# Reading a Minibinder's Interface with Acylphosphatase

A histidine sits on a helix of the acylphosphatase from Candidatus Dependentiae, offering a ring that can both pack and hydrogen-bond. Aspartates precede it along the helix, and a partly hydrophobic strand runs nearby. This is the surface our 66-residue minibinder faces.

Target sequence: MNKCLKIQLTLEMKEGFLQSFIQHNARLFDLEGTAQFTSPDKLRVVVCGEKDLVDNFIDIIHKESLPSGITDIEIEPYIKDKDYRGVFRVIE

Starting binder: MTKEEVLEFADLLEPVAYYAARRLRKHPELFAKAKTPIEAVELLLKEFPEAIFYKKRMYEVIEENQ

Folding the sequences together gives this model.
Amino acid sequence: MNKCLKIQLTLEMKEGFLQSFIQHNARLFDLEGTAQFTSPDKLRVVVCGEKDLVDNFIDIIHKESLPSGITDIEIEPYIKDKDYRGVFRVIE
Amino acid sequence: MTKEEVLEFADLLEPVAYYAARRLRKHPELFAKAKTPIEAVELLLKEFPEAIFYKKRMYEVIEENQ
């Protein structure tokens, strides 16, 4: 069963470390999608993959959120409108 | 609370506090030690501090379902 989510992360102070952390974990769970800063304090993450693996990714993001400087997390279902071709990509 | 009551609370939380609902479902024995949904939220915040992002929403669910 495949599931797509959009995750909006709000940051107080941040650099590229969070994108690398997100990319690393998305790839570990065979998720496709993107990560992109839409403003200096907002990181948009789209992940698509097997439901249980997406849920495990969500759990890791929450567990590491406070040490990573994340101040808010918003999650919503996402309707996939692009072919990610099985790849998770950081958009600069 | 009973394990069934914990799962019922998780169902109520799922639309607005997905992560919190997952913690209740993964640990029903732990959260059954709470006597009330308010105590369950307090225990959740103690055991999983990152649930703080959902604190307000969780209390709103409790208030609506008295």
């Amino acid at each position: 069963m495949n599931k797509c989510l959009k995750i909006q992360l709000t940051l107080e102070m941040k650099e590229g470390f969070l994108q690398s952390f997100i990319q690393h974990n998305a790839r570990l769970f065979d998720l496709e999608g993107t990560a992109q800063f839409t403003s200096p304090d907002k990181l948009r993450v789209v992940v698509c993959g097997e439901k249980d693996l997406v849920d495990n990714f969500i759990d890791i993001i929450h567990k590491e959120s406070l040490p990573s400087g994340i101040t808010d997390i918003e999650i919503e279902p996402y309707i996939k409108d692009k072919d990610y071709r099985g790849v998770f990509r950081v958009i600069e | 609370m009973t394990k069934e009551e914990v799962l019922e609370f998780a169902d109520l939380l799922e639309p607005v506090a997905y992560y919190a609902a997952r913690r209740l479902r993964k640990h029903p024995e732990l959260f059954a030690k709470a006597k009330t949904p308010i105590e369950a939220v307090e225990l959740l915040l103690k055991e999983f501090p990152e649930a703080i992002f959902y604190k307000k929403r969780m209390y709103e669910v409790i208030e609506e379902n008295q």

Every structure and every verdict on binding here comes from computation, with no experiment behind it. Each mutant is made from the working design, the best so far, and compared with it. Mutations are always in the binder.

## Around the target's His62 and aspartates

Q: The binder's Glu50 rests against the target's His62. What does E50L do?

A: Predicted affinity falls sharply, and the binder has no reliable placement. Leucine could still pack against a ring, so the loss may reflect a preference for a polar side chain here.

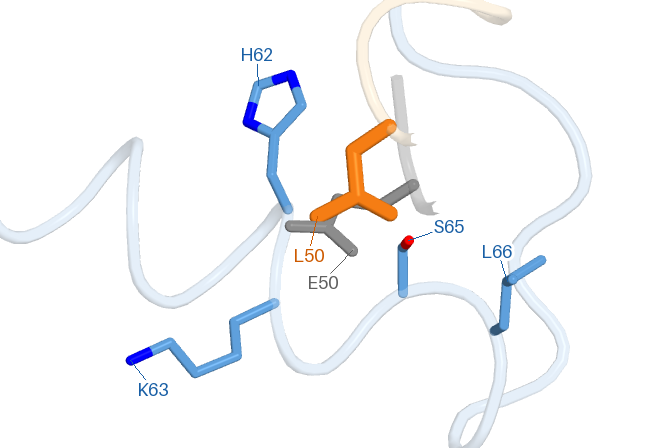
E50L beside target His62, Lys63, Ser65 and Leu66, with the old side chain gray, the new one orange and target residues blue. Only one of the repeated predictions is pictured each time, with dashes for its possible hydrogen bonds; the description keeps to bonds found in a majority of the models.

Q: The binder's Pro49 only grazes the target's Leu66. How does P49L fare?

A: It scores far below the working design, with no dependable pose. So slight a contact does not explain this; proline may matter for local backbone shape.

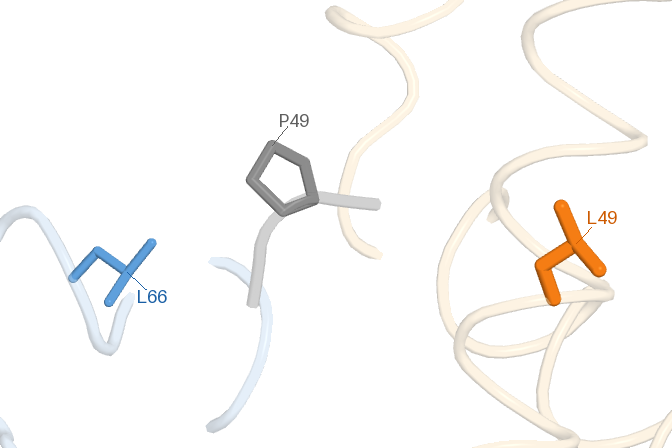
P49L near target Leu66, overlaid on the working design's pose.

Q: Binder Arg22 forms salt bridges with target Asp55 and Asp59, binder Arg23 pairs with Asp59, and binder Tyr54 hydrogen-bonds to His62. What follows from R22A, R23S and Y54Q?

A: The modelled interaction gets much weaker and its geometry uncertain. Losing both charge pairing and an aromatic ring is a plausible cause, though the effects cannot be separated.

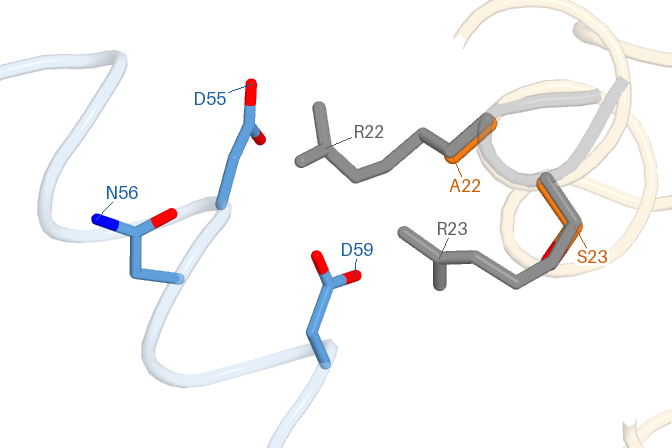
R22A and R23S near target Asp55, Asn56 and Asp59, overlaid on the working design's pose.

## The patch between helix and strand

Q: The binder's Phe53 lies on a target patch formed by Ser65, Leu66, Ile70, Thr71, Asp72 and Ile73. What happens with F53E?

A: This is a far poorer predicted binder, without a settled position. A carboxylate probably suits neither the hydrophobic residues nor the negative Asp72.

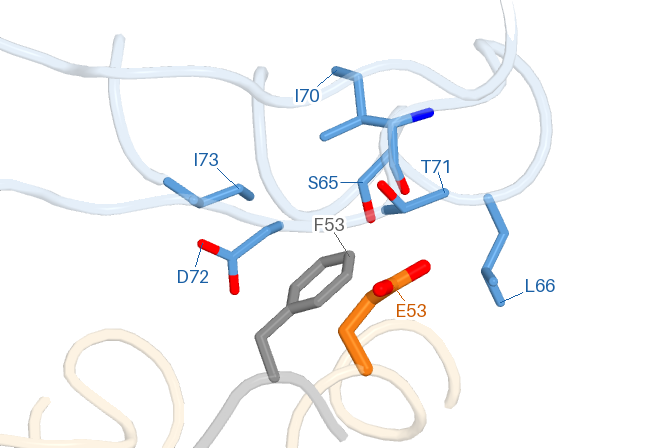
F53E among target Ser65, Leu66 and Ile70 through Ile73.

Q: R23M, P49I and F53L replace the binder residues meeting Asp59, Leu66 and that patch, respectively. What is the result?

A: Predicted affinity falls steeply, and no clear pose emerges. Leucine may cover the patch less well than a flat ring, but losing the proline could also be responsible.

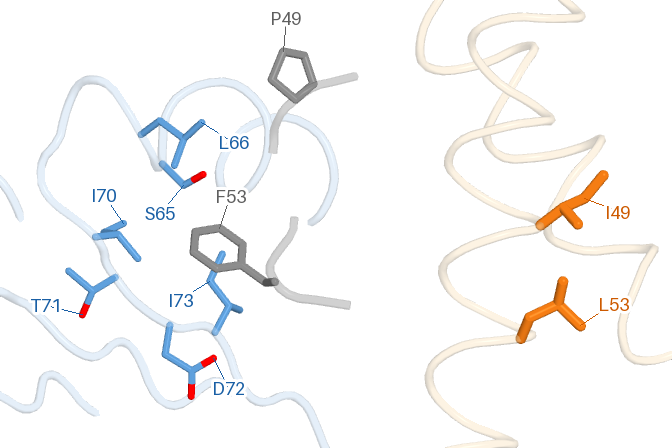
F53L and P49I near target Ser65, Leu66 and Ile70 through Ile73, overlaid on the working design's pose.

## From the aspartates across to the strand

Q: Binder Arg22 pairs with target Asp55 and Asp59. What does R22F alone do?

A: The modelled interaction gets weaker. Phe22 lies against the same aspartates, and binder Tyr18 gains contact with target Leu5, Ile58 and Ile75, while binder Tyr19 loses Asp59. The added packing apparently cannot repay the lost salt bridges.

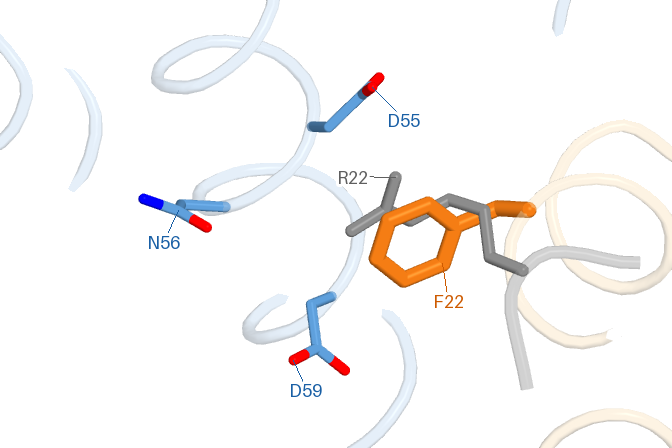
R22F beside target Asp55, Asn56 and Asp59.

Q: Suppose R22Q, E50M and F53Y alter the contacts with the aspartates, His62 and the patch together. Where does the mutant land?

A: Far below the working design, with no trustworthy arrangement. Removing the charges at binder positions 22 and 50 may be the cause, and the tyrosine cannot be judged separately.

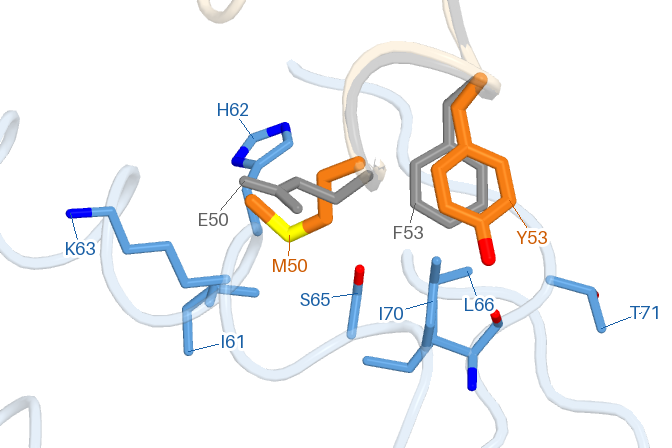
F53Y and E50M near target His62, Lys63, Ser65, Leu66 and Ile70, overlaid on the working design's pose.

Q: What about R22Y, E50V and F53Q at those same contacts?

A: The mutant is a much poorer predicted binder, and its placement is unclear. It gives up both the arginine's charge and the ring on the patch, either of which could be costly.

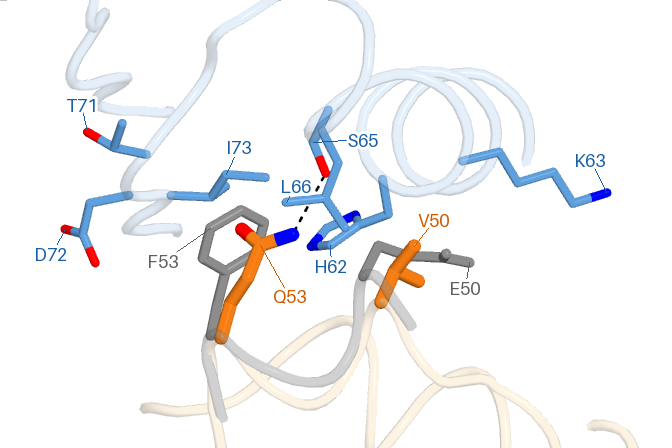
F53Q and E50V beside target His62, Lys63, Ser65, Leu66 and Thr71 through Ile73.

Q: F53G removes the binder side chain lying between target Leu66 and Ile73. What do you expect?

A: Predicted affinity falls a long way, leaving no reliable pose. No charge is introduced this time, which suggests that the ring itself matters, although glycine may also loosen the binder's helix.

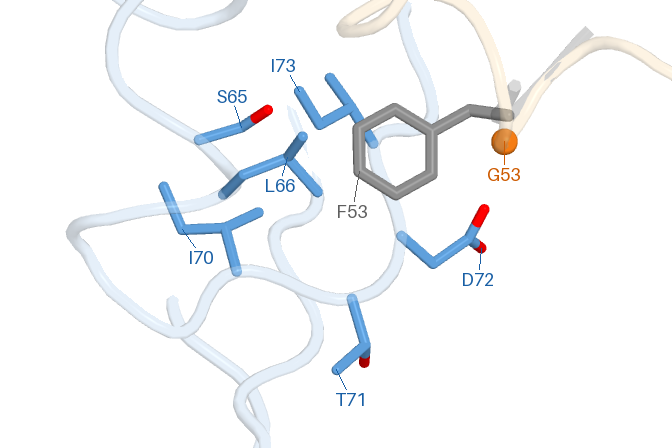
F53G among target Ser65, Leu66 and Ile70 through Ile73.

Q: Binder Tyr19 touches Asp59 and His62, binder Lys26 brushes Asp59, and Phe53 covers the patch. How do Y19F, K26Q and F53Y fare?

A: The mutant scores below the working design. Tyr53 keeps the patch and hydrogen-bonds to the backbone of Leu66 and Ile70, while Tyr18 gains packing with Leu5 and Ile75, and Arg22 with Asp59. Gln26 still brushes Asp59, but Phe19 touches only His62. Losing a hydroxyl and a positive charge near Asp59 may outweigh the gains.

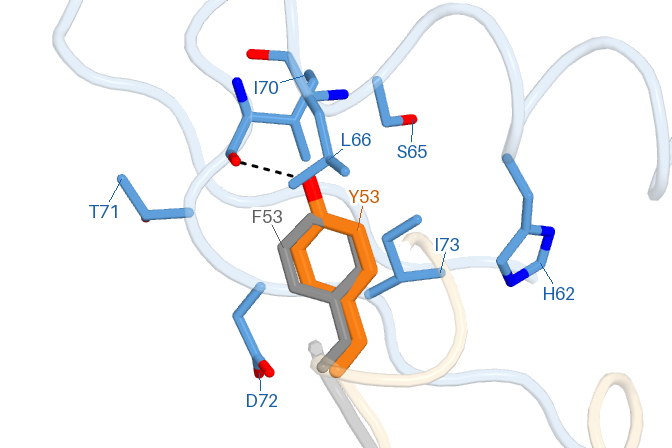
F53Y beside target His62, Ser65, Leu66 and Ile70 through Ile73.

## The flanks of His62

Q: Binder Glu50 leans on the target's His62. What comes of E50G?

A: The modelled interaction gets weaker. Gly50 only skims His62 and Ser65. Since leucine costs more, an unsuitable side chain here seems worse than none, with glutamate preferred to either.

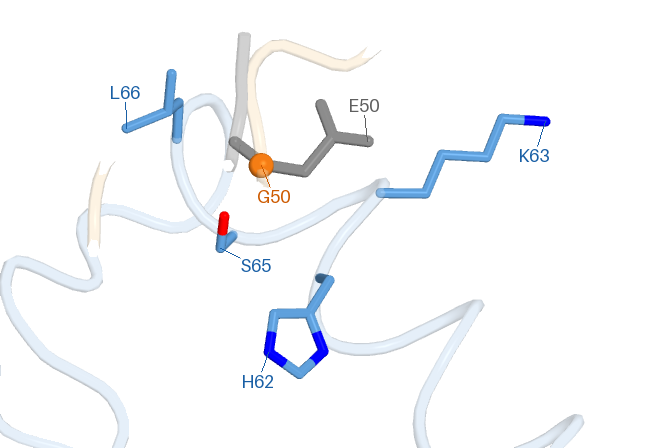
E50G beside target His62, Lys63, Ser65 and Leu66.

Q: Binder Tyr18 hydrogen-bonds to target Lys3 and Asp55, while Tyr19 and Glu50 touch His62. What do Y18E, Y19R and E50Q do?

A: They make a far poorer predicted binder with no definite pose. The new charges look complementary to Lys3 and Asp59, but flexible chains may be poor substitutes for the rings.

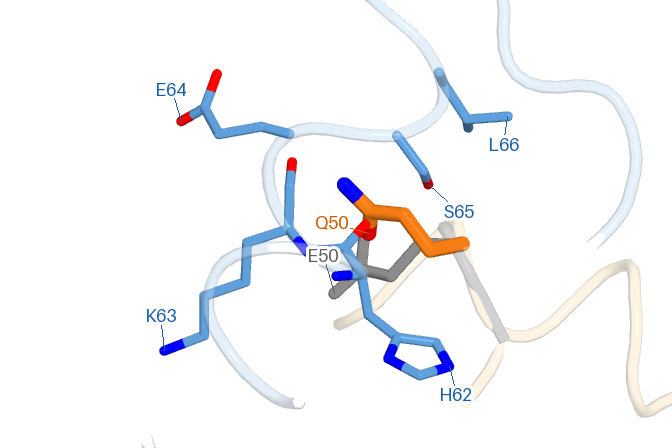
E50Q near target His62 through Leu66, overlaid on the working design's pose.

Q: And Y19D alone, where the binder's tyrosine meets Asp59 and His62?

A: Predicted affinity falls heavily, and the complex becomes uncertain. Aspartate probably sacrifices packing against His62 while placing a like charge beside Asp59.

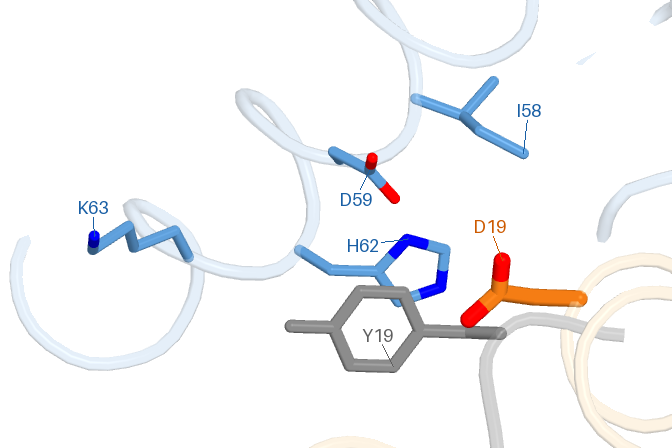
Y19D beside target Ile58, Asp59, His62 and Lys63.

## The Ser65 and Asp59 regions

Q: Binder Ala32 and Met58 make no lasting target contact, and Phe53 lies on the patch. What happens with A32S, F53Y and M58A?

A: The modelled interaction gets stronger, and all three mutations enter the working design. Tyr53 keeps the packing and adds hydrogen bonds to Ser65 and the backbone of Ile70. Tyr18 gains Leu5, Ile58 and Ile75, while Ser32 and Ala58 remain without steady contact. The new hydroxyl is a tempting explanation, but this mutant does not isolate it.

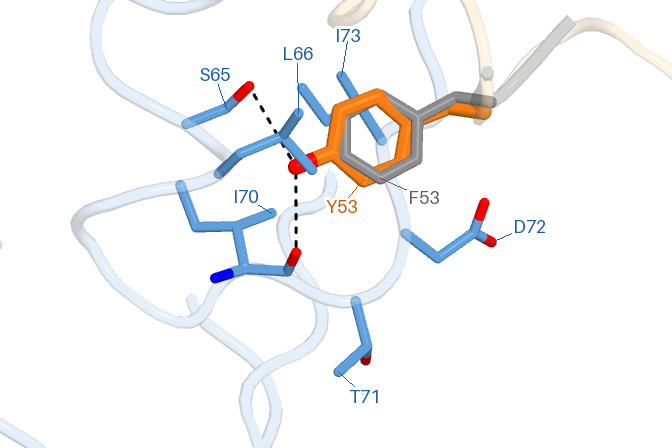
F53Y among target Ser65, Leu66 and Ile70 through Ile73.

Q: Binder Arg22 still bridges to Asp55 and Asp59. How does R22F behave in this background?

A: It scores below the working design. Once more Phe22 rests on the aspartates and Tyr19 loses Asp59, supporting the inference that this position benefits from positive charge.

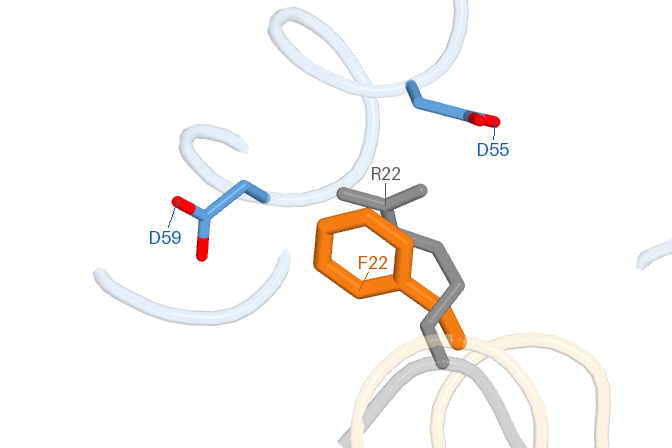
R22F beside target Asp55 and Asp59.

Q: Binder Tyr53 hydrogen-bonds to target Ser65 and the Ile70 backbone. What does Y53F do, with Ser32 and Ala58 retained?

A: Predicted affinity falls. Phe53 covers the same patch without those bonds; Tyr18 also loses Leu5, and Glu50 loses a salt bridge to target Lys63. This isolates the hydroxyl as helpful in this background, probably because it anchors the ring to the patch's polar groups.

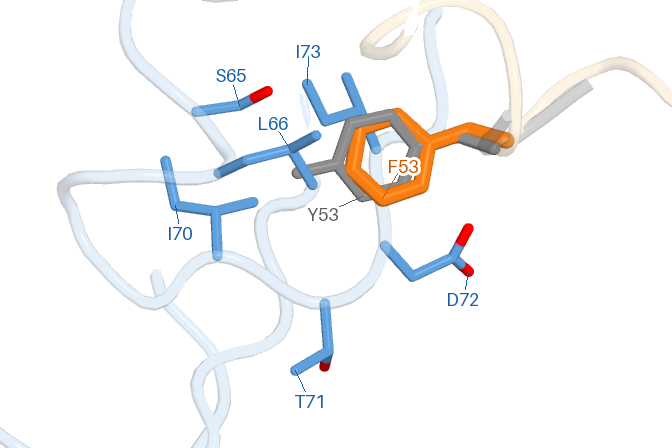
Y53F among target Ser65, Leu66 and Ile70 through Ile73.

Q: Binder Arg23 forms a salt bridge with target Asp59. What is the effect of R23M alone?

A: Predicted affinity rises, and Met23 joins the working design. It hardly reaches Asp59, but Arg22 now packs against that aspartate as well as pairing with it. With Arg22 and Lys26 close by, Arg23 may have been surplus charge crowding its neighbours. The earlier loss with R23M therefore more likely comes from P49I or F53L, although the background differs.

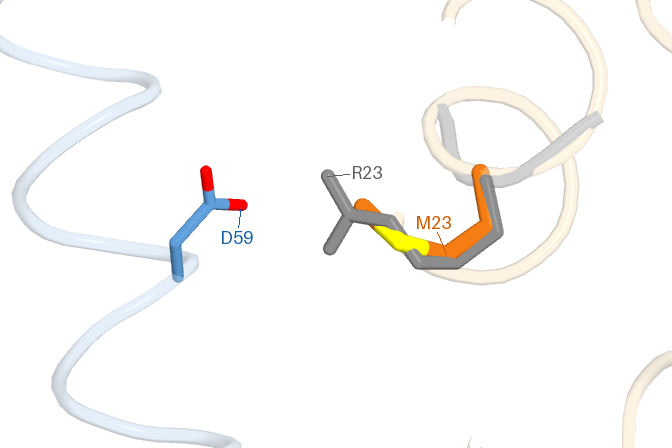
R23M beside target Asp59.

## The binder's tyrosines

Q: Binder Tyr18 bonds to Lys3 and Asp55 and lies against Leu5, Ile58 and Ile75. Tyr19 meets Asp59 and His62, and Tyr53 occupies the patch. What follows from Y18S, Y19F and Y53L?

A: The modelled interaction gets far weaker, with no credible placement. Hydrogen bonding and ring packing probably suffer together, and no single mutation can be blamed.

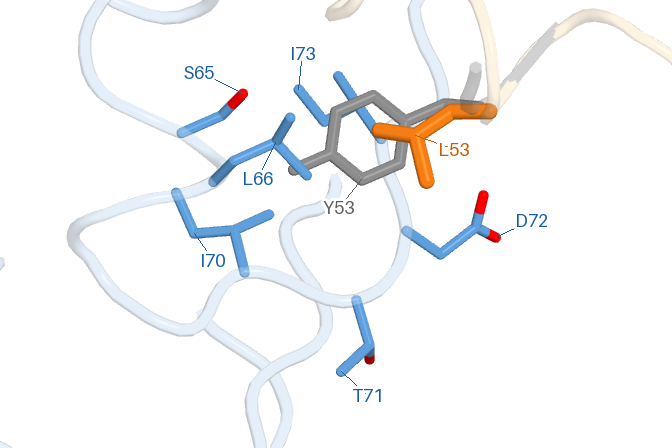
Y53L near target Ser65, Leu66 and Ile70 through Ile73, overlaid on the working design's pose.

Q: What if the same tyrosines, with the same partners, undergo Y18L, Y19K and Y53E?

A: The mutant scores far below the working design, and its pose is unresolved. Glutamate at binder position 53 is costly alone in the starting design, so it likely contributes here too.

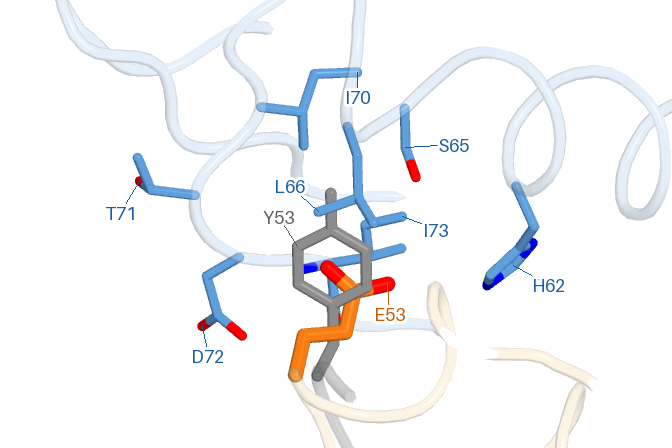
Y53E near target His62, Ser65, Leu66 and Ile70 through Ile73, overlaid on the working design's pose.

## The whole interface

The best design carries R23M, A32S, F53Y and M58A. It is a far better predicted binder than the start, and its interface is modelled with confidence.

Final binder: MTKEEVLEFADLLEPVAYYAARMLRKHPELFSKAKTPIEAVELLLKEFPEAIYYKKRAYEVIEENQ

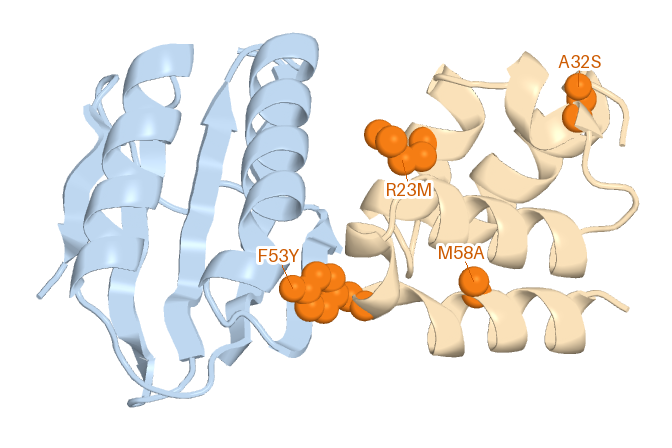
The final complex, with the target pale blue, the binder pale orange and side chains that differ from the start as orange spheres.

What does this target want? The predictions favor an aromatic ring at binder position 53, preferably tyrosine, which covers the patch while bonding to target Ser65 and the Ile70 backbone. They favor arginine at 22, facing Asp55 and Asp59, and glutamate at 50, touching His62 and pairing with Lys63. Tyrosine at 19 and proline at 49 are worth keeping, and methionine is preferred to arginine at 23.

Binder Tyr18 and Tyr54 combine packing with hydrogen bonds, around Asp55 and His62 respectively, though neither is mutated alone. In the final model, binder Lys26 also pairs with Asp59, and binder Arg57 pairs with Asp72 and bonds to the Ile73 backbone.

The predictions argue against acidic residues at binder positions 19 and 53, leucine at 49 or 50, glycine at 50 or 53, and trading the charge of Arg22 for a ring.